Interviewer: The target is Transcription regulator PadR N-terminal domain-containing protein.

Its sequence is: MRHTLCVVHPMPTDTDIFESLRQELRRGTLILAVLAQLREERYGYSLRQALSGVGVEIDEGALYPMLRRLEAQGLLASEWREEDKRKKRFYQLSSEGRAVLARLADEWRAINAALEPLLEPAPSDGHQKG

The starting minibinder is: SGLTPAQLENKDAELTWETAEQLFEKPAKAIEAAFEPKRQAIIAKYPGDGKYKERFEALEALMREEQAILDKESNKTFKEVKKIVRKALQ

Predicted structure:
Amino acid sequence: MRHTLCVVHPMPTDTDIFESLRQELRRGTLILAVLAQLREERYGYSLRQALSGVGVEIDEGALYPMLRRLEAQGLLASEWREEDKRKKRFYQLSSEGRAVLARLADEWRAINAALEPLLEPAPSDGHQKG
Amino acid sequence: SGLTPAQLENKDAELTWETAEQLFEKPAKAIEAAFEPKRQAIIAKYPGDGKYKERFEALEALMREEQAILDKESNKTFKEVKKIVRKALQ
């Protein structure tokens, strides 16, 4: 009935290490993704859906305090509205937020351009497949 | 209900977000209000037009402390609301 035997104590694997590094990489781009999605006004749930649609997954408990912090920093504006008899909070980039996003997008493009040749397999003089 | 599992999950998640957002507003404002005098005290301690390294580091540390408290409270709120919403939708 119940499987009480612990058959395997998983050892660190390439998969465990990969997932840890993948999360670090994704964390570094999260702010850029959030700001980019708020060029258009969105309420918080629809923002989470939009992020998921481009492969950025974030827990609701983490996203909402991030939105409050970005607003406190002057990068977002928000407004409570009643929609379908429910109160929803809508967010959008402030003018300062749009300027910051533009600069961050330029920085991301510069980082990406710098990294692109490093990510290609290095050609070797004796390894060029003919 | 007559909803698919995916439709129920979406309705659950949307209602959870809306409910938690409203319930979190008061605790969030209280936490933010408690931290505002601390922020002003740091600014007063390091006056001037130039940015001091110590002022920047103190404000960054305070912001991280505040964010950690907000994150903890937000996660607690969403977790509790998710339970309530799931029960109400069944």

Designer: All structures and binding effects here are inferred by computation, not measured.

Interviewer: The first trial is binder Gln67→Ile. What happens?

Designer: Gln67, on helix 2, hydrogen-bonds to the target's Pro65 backbone and to Arg69, which it also lies against. The mutation is predicted to be strongly deleterious. No reliable binding arrangement emerges, so the reason is a guess: isoleucine may lack the reach and polarity this spot needs.

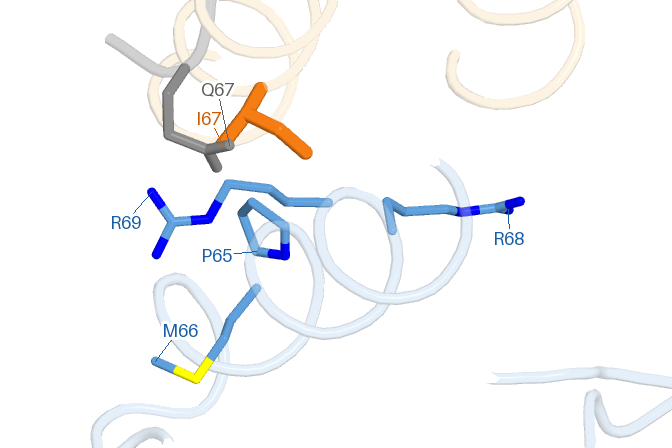
Gln67→Ile, with the old side chain gray, the new one orange, and target Pro65, Met66, Arg68 and Arg69 blue. These views use one predicted model apiece and draw its polar contacts as dashes; the text counts only contacts that most of the models share.

Interviewer: And Glu25→Arg, on helix 1?

Designer: Glu25 forms salt bridges with target Arg68 and Arg69's more distant neighbour in the chain, Arg89, hydrogen-bonds to Tyr64 and touches Trp80. Reversing its charge is predicted to be highly deleterious. The binder cannot be placed with confidence, plausibly because the target's arginines repel another positive charge.

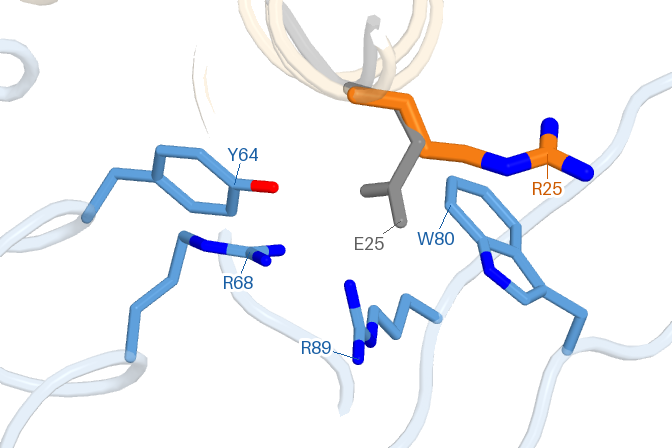
Glu25→Arg, with target Tyr64, Arg68, Trp80 and Arg89.

Interviewer: What about Glu25→Met + Gln67→Tyr?

Designer: These replace the same partners of target Arg68, Arg89 and Arg69. The prediction is strongly deleterious, with no dependable structure. Lost polar pairing could explain it, though the two effects cannot be separated.

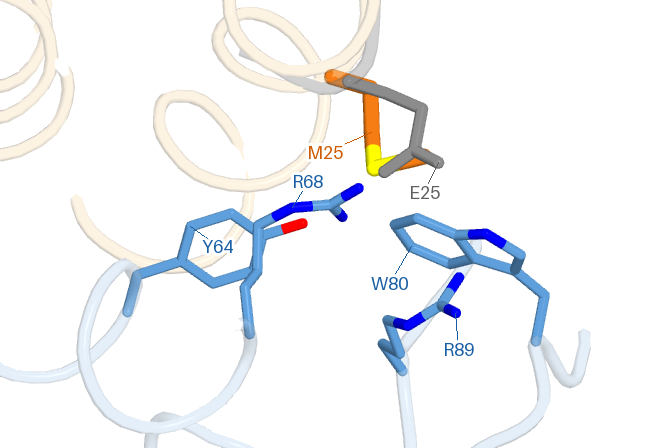
Glu25→Met, with target Tyr64, Arg68, Trp80 and Arg89.

Interviewer: How does Glu21→Gly + Ala28→Val fare?

Designer: On helix 1, Glu21 rests against target Tyr64, Trp80 and Arg89 and hydrogen-bonds to Tyr91, while Ala28 touches target Arg68. The pair is predicted to be severely deleterious, leaving the start as the incumbent. The new contacts are uncertain. Glycine may leave a gap and loosen the helix, or valine may crowd the arginine.

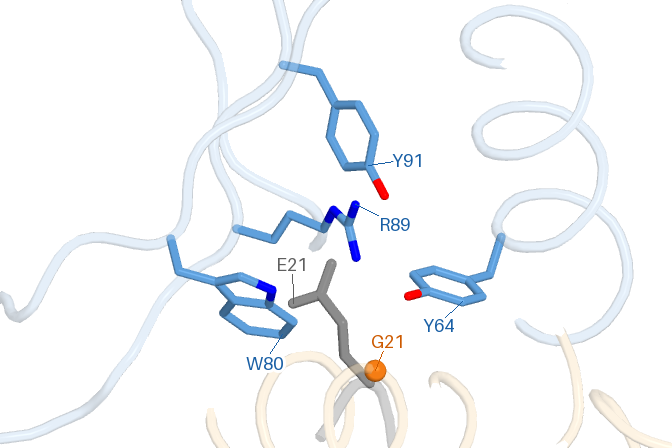
Glu21→Gly, with target Tyr64, Trp80, Arg89 and Tyr91.

Interviewer: And Asp12→Ile + Glu18→Ile?

Designer: Both are on helix 1. Asp12 has no lasting target contact, whereas Glu18 forms salt bridges with target Arg86 and Lys88. Together they are predicted to be beneficial, and this becomes the incumbent. Ile12 makes no consistent contact either, and Ile18 lies against the same two residues, perhaps favoring their hydrocarbon stems. Binder Gln22 gains a hydrogen bond to the target's Lys87 backbone, while Glu21 loses its bond to target Tyr91. Neither mutation can be credited alone.

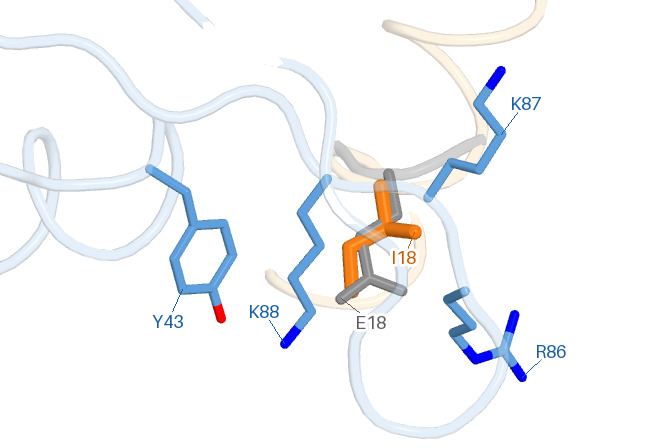
Glu18→Ile, with target Tyr43, Arg86, Lys87 and Lys88.

Interviewer: From there, what does Glu25→Ala + Leu70→Phe do?

Designer: Glu25 engages target Tyr64, Arg68 and Arg89; Leu70, on helix 2, only grazes target Pro65. A strongly deleterious effect is predicted. Phe70 meets target Tyr64, Pro65 and Arg68, but Ala25 falls out of steady contact. The added packing may not repay the lost salt bridges, or the ring may itself be disruptive.

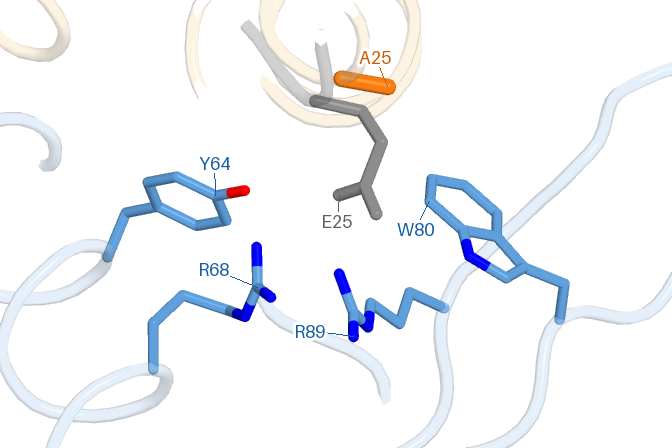
Glu25→Ala, with target Tyr64, Arg68, Trp80 and Arg89.

Interviewer: What about Leu70→Gly alone?

Designer: It removes that light touch on target Pro65 and is predicted to be deleterious. Binder Asp71 gains a salt bridge to target Arg69, but Glu25 loses its hydrogen bond to target Tyr64. Leucine may support the local helical shape better than flexible glycine.

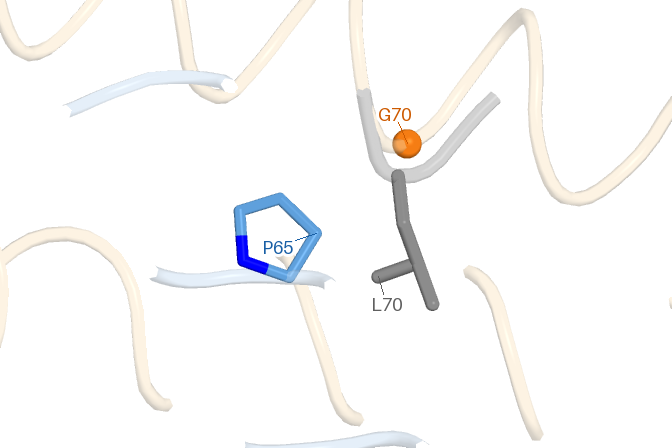
Leu70→Gly beside target Pro65.

Interviewer: And Glu14→Phe, on helix 1?

Designer: Glu14 hydrogen-bonds to target Tyr43 and leans on Tyr45. This mutation is predicted to be highly deleterious. The ring touches both tyrosines and target Arg86 but cannot make the hydrogen bond, and binder Ile18 loses contact with target Lys88. A polar group seems to matter more here than bulk.

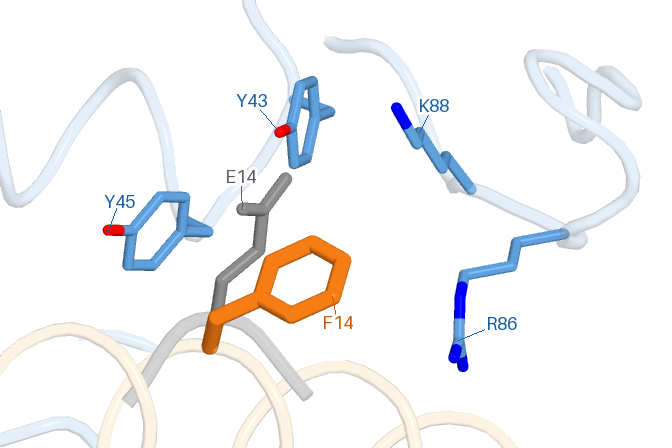
Glu14→Phe, with target Tyr43, Tyr45, Arg86 and Lys88.

Interviewer: What comes of Glu14→His + Gln22→Phe?

Designer: Glu14 has those tyrosine contacts, and Gln22, farther along the helix, touches target Trp80 and bonds to the Lys87 backbone. The combination is predicted to be strongly deleterious and yields no trustworthy complex. Histidine may substitute poorly for a carboxylate, and phenylalanine's side chain cannot make glutamine's bond; either could be responsible.

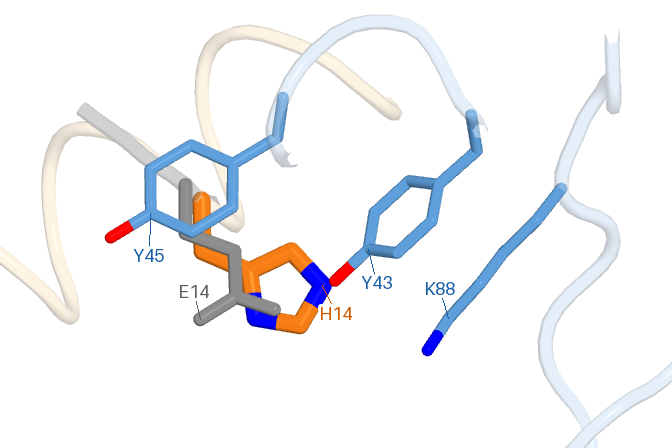
Glu14→His, with target Tyr43, Tyr45 and Lys88.

Interviewer: How about Leu70→Tyr?

Designer: Leu70 still just brushes target Pro65. Tyrosine is predicted to be deleterious. It reaches target Arg68, which loses its salt bridge with binder Glu25 and its contact with Ala28. The larger side chain appears to displace more useful partners.

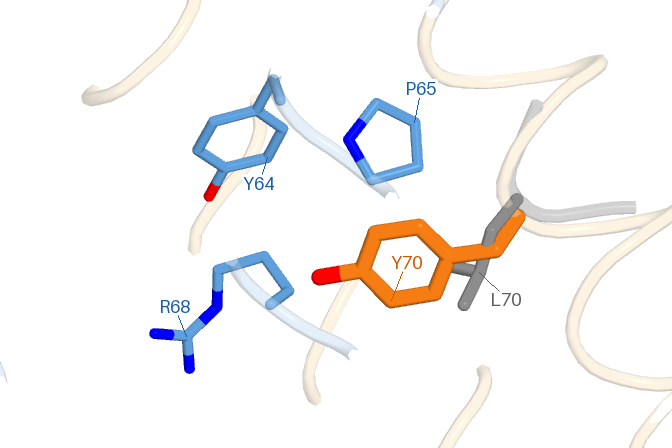
Leu70→Tyr, with target Tyr64, Pro65 and Arg68.

Interviewer: And next door, Asp71→Leu?

Designer: Asp71 makes only glancing contact with target Gly61 and Pro65. The mutation is predicted to be beneficial and joins the incumbent. Leu71 settles against target Ala62, suggesting that this small, uncharged patch prefers a nonpolar cover. Binder Glu21 regains its hydrogen bond to target Tyr91. Those from binder Glu25 to target Tyr64 and binder Gln67 to target Arg69 disappear, so neither seems indispensable.

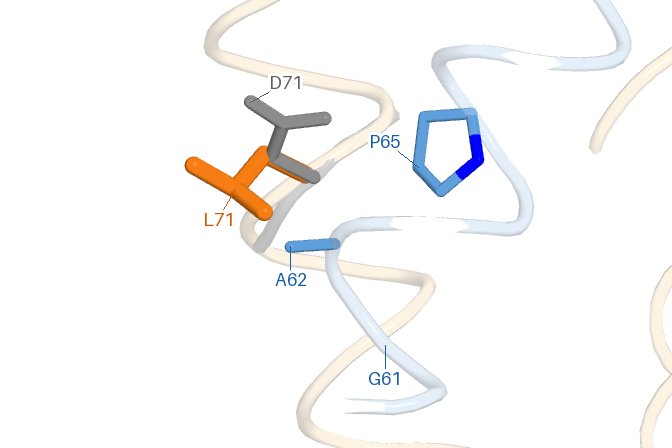
Asp71→Leu, with target Gly61, Ala62 and Pro65.

Interviewer: What does Trp17→Phe do?

Designer: Trp17, on helix 1, sits among target Gly44, Tyr45, Glu60, Leu63, Tyr64 and Leu67. The predicted effect is beneficial, so Phe17 is carried forward. It gives up target Gly44 and Leu67, adds Arg48, and hydrogen-bonds through its backbone to Tyr64. Binder Phe24 also gains contact with target Pro65 and Arg68. The smaller ring may let the helix seat more snugly.

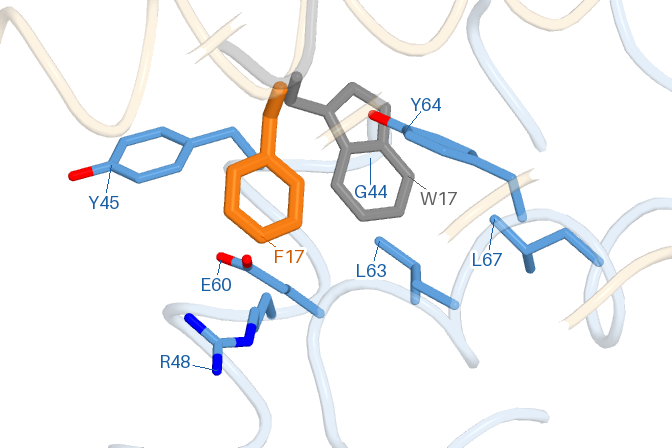
Trp17→Phe, with target Gly44, Tyr45, Arg48, Glu60, Leu63, Tyr64 and Leu67.

Interviewer: And Leu70→Ile?

Designer: In this incumbent, Leu70 rests against target Pro65. Its isomer is predicted to be deleterious. Ile70 keeps that contact, so the local picture doesn't explain the result. Different branching might shift the fit, since binder Phe17 loses target Arg48 and its bond to Tyr64.

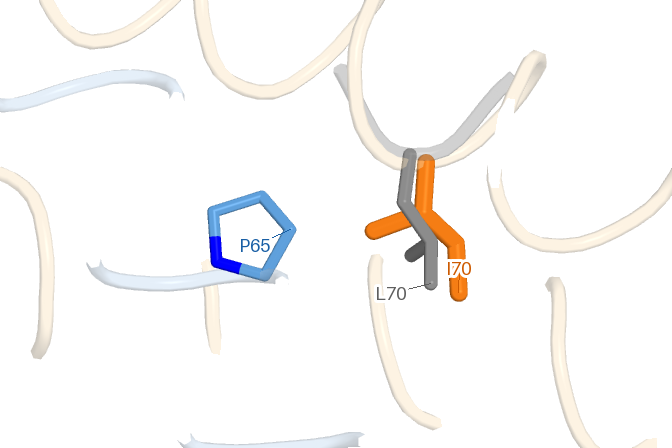
Leu70→Ile beside target Pro65.

Interviewer: What about Leu15→Gln?

Designer: Leu15, on helix 1, lies against target Arg86. The swap is predicted to be neutral, and the incumbent stays. Gln15 hydrogen-bonds to that arginine instead, apparently an even trade.

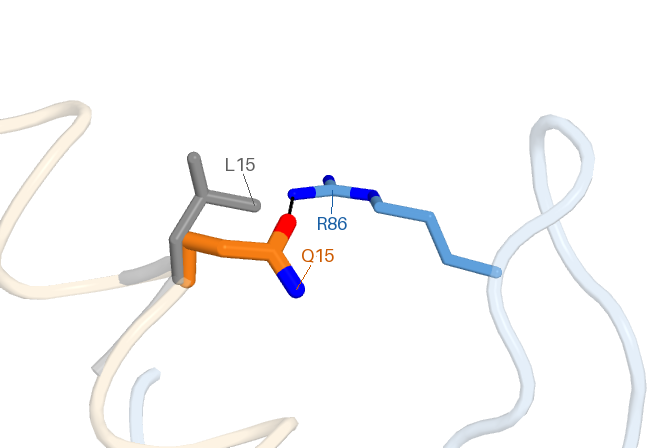
Leu15→Gln beside target Arg86.

Interviewer: How does Ile18→Glu + Ala28→Glu turn out?

Designer: Ile18 contacts target Tyr43 and Lys88, and Ala28 touches target Arg68. This pair is predicted to be severely deleterious. Yet both form salt bridges: Glu18 with target Arg86 and Lys88, and Glu28 with target Arg68. Meanwhile binder Glu21 loses packing against target Trp80 and Arg89. The bridges may not repay that loss and the cost of stripping water from charges, though each mutation's share is unknown.

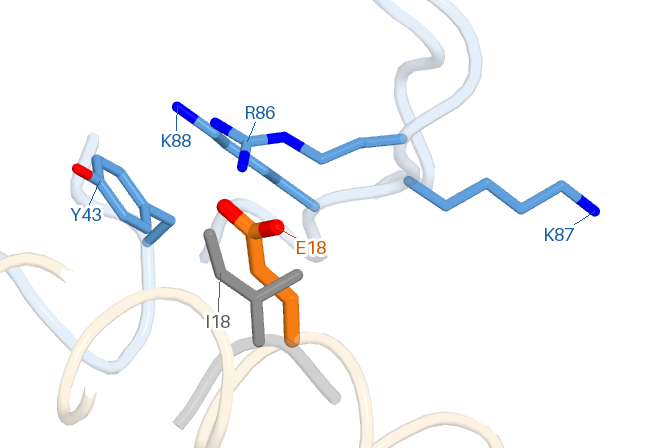
Ile18→Glu, with target Tyr43, Arg86, Lys87 and Lys88.

Interviewer: And Gln22→Val?

Designer: Gln22 touches target Trp80 and bonds to the Lys87 backbone. Valine is predicted to be neutral and is not kept. It preserves the tryptophan contact without the hydrogen bond, which suggests that bond adds little. Binder Glu14 also loses a salt bridge to target Lys88.

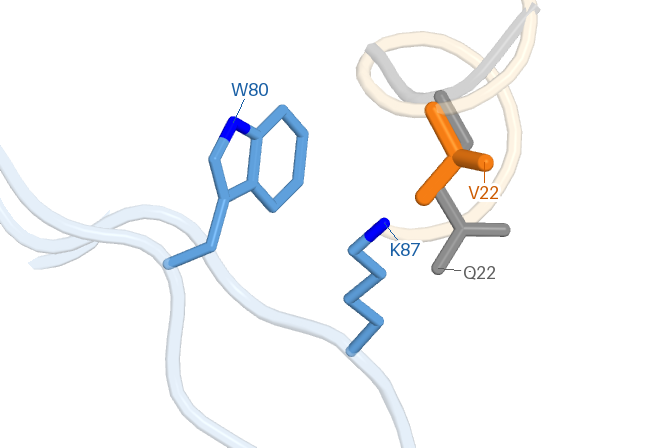
Gln22→Val, with target Trp80 and Lys87.

Interviewer: Which design is best overall?

Designer: The one carrying Asp12→Ile + Trp17→Phe + Glu18→Ile + Asp71→Leu, a set predicted to be strongly beneficial relative to the start, with a confidently modelled interface.

Its sequence is: SGLTPAQLENKIAELTFITAEQLFEKPAKAIEAAFEPKRQAIIAKYPGDGKYKERFEALEALMREEQAILLKESNKTFKEVKKIVRKALQ

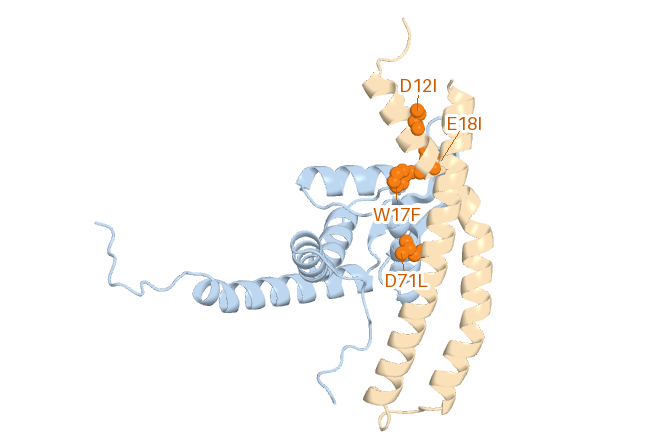
The final complex, with the target pale blue, the binder pale orange, and side chains that differ from the start as orange spheres.

Interviewer: So what does this target want from a binder?

Designer: The predictions favor well-fitted nonpolar side chains alongside particular polar ones. On helix 1, they prefer phenylalanine to tryptophan at 17, amid target Tyr45, Leu63 and Tyr64. They favor keeping Glu14 by target Tyr43, and Glu25 by target Arg68 and Arg89. Ile18, against target Lys88, and Glu21, bonded to target Tyr91, also look useful, though that evidence comes from paired mutations. On helix 2, they favor Gln67 and Leu70 at target Pro65, and Leu71 over target Gly61 and Ala62.

Binder positions 15 and 22 each tolerate a polar or a nonpolar residue. The predictions argue against a positive charge at 25, phenylalanine at 14, isoleucine at 67, and smaller, larger or differently branched residues at 70. They also caution against adding glutamates merely because target arginines are nearby: an extra salt bridge need not improve predicted binding.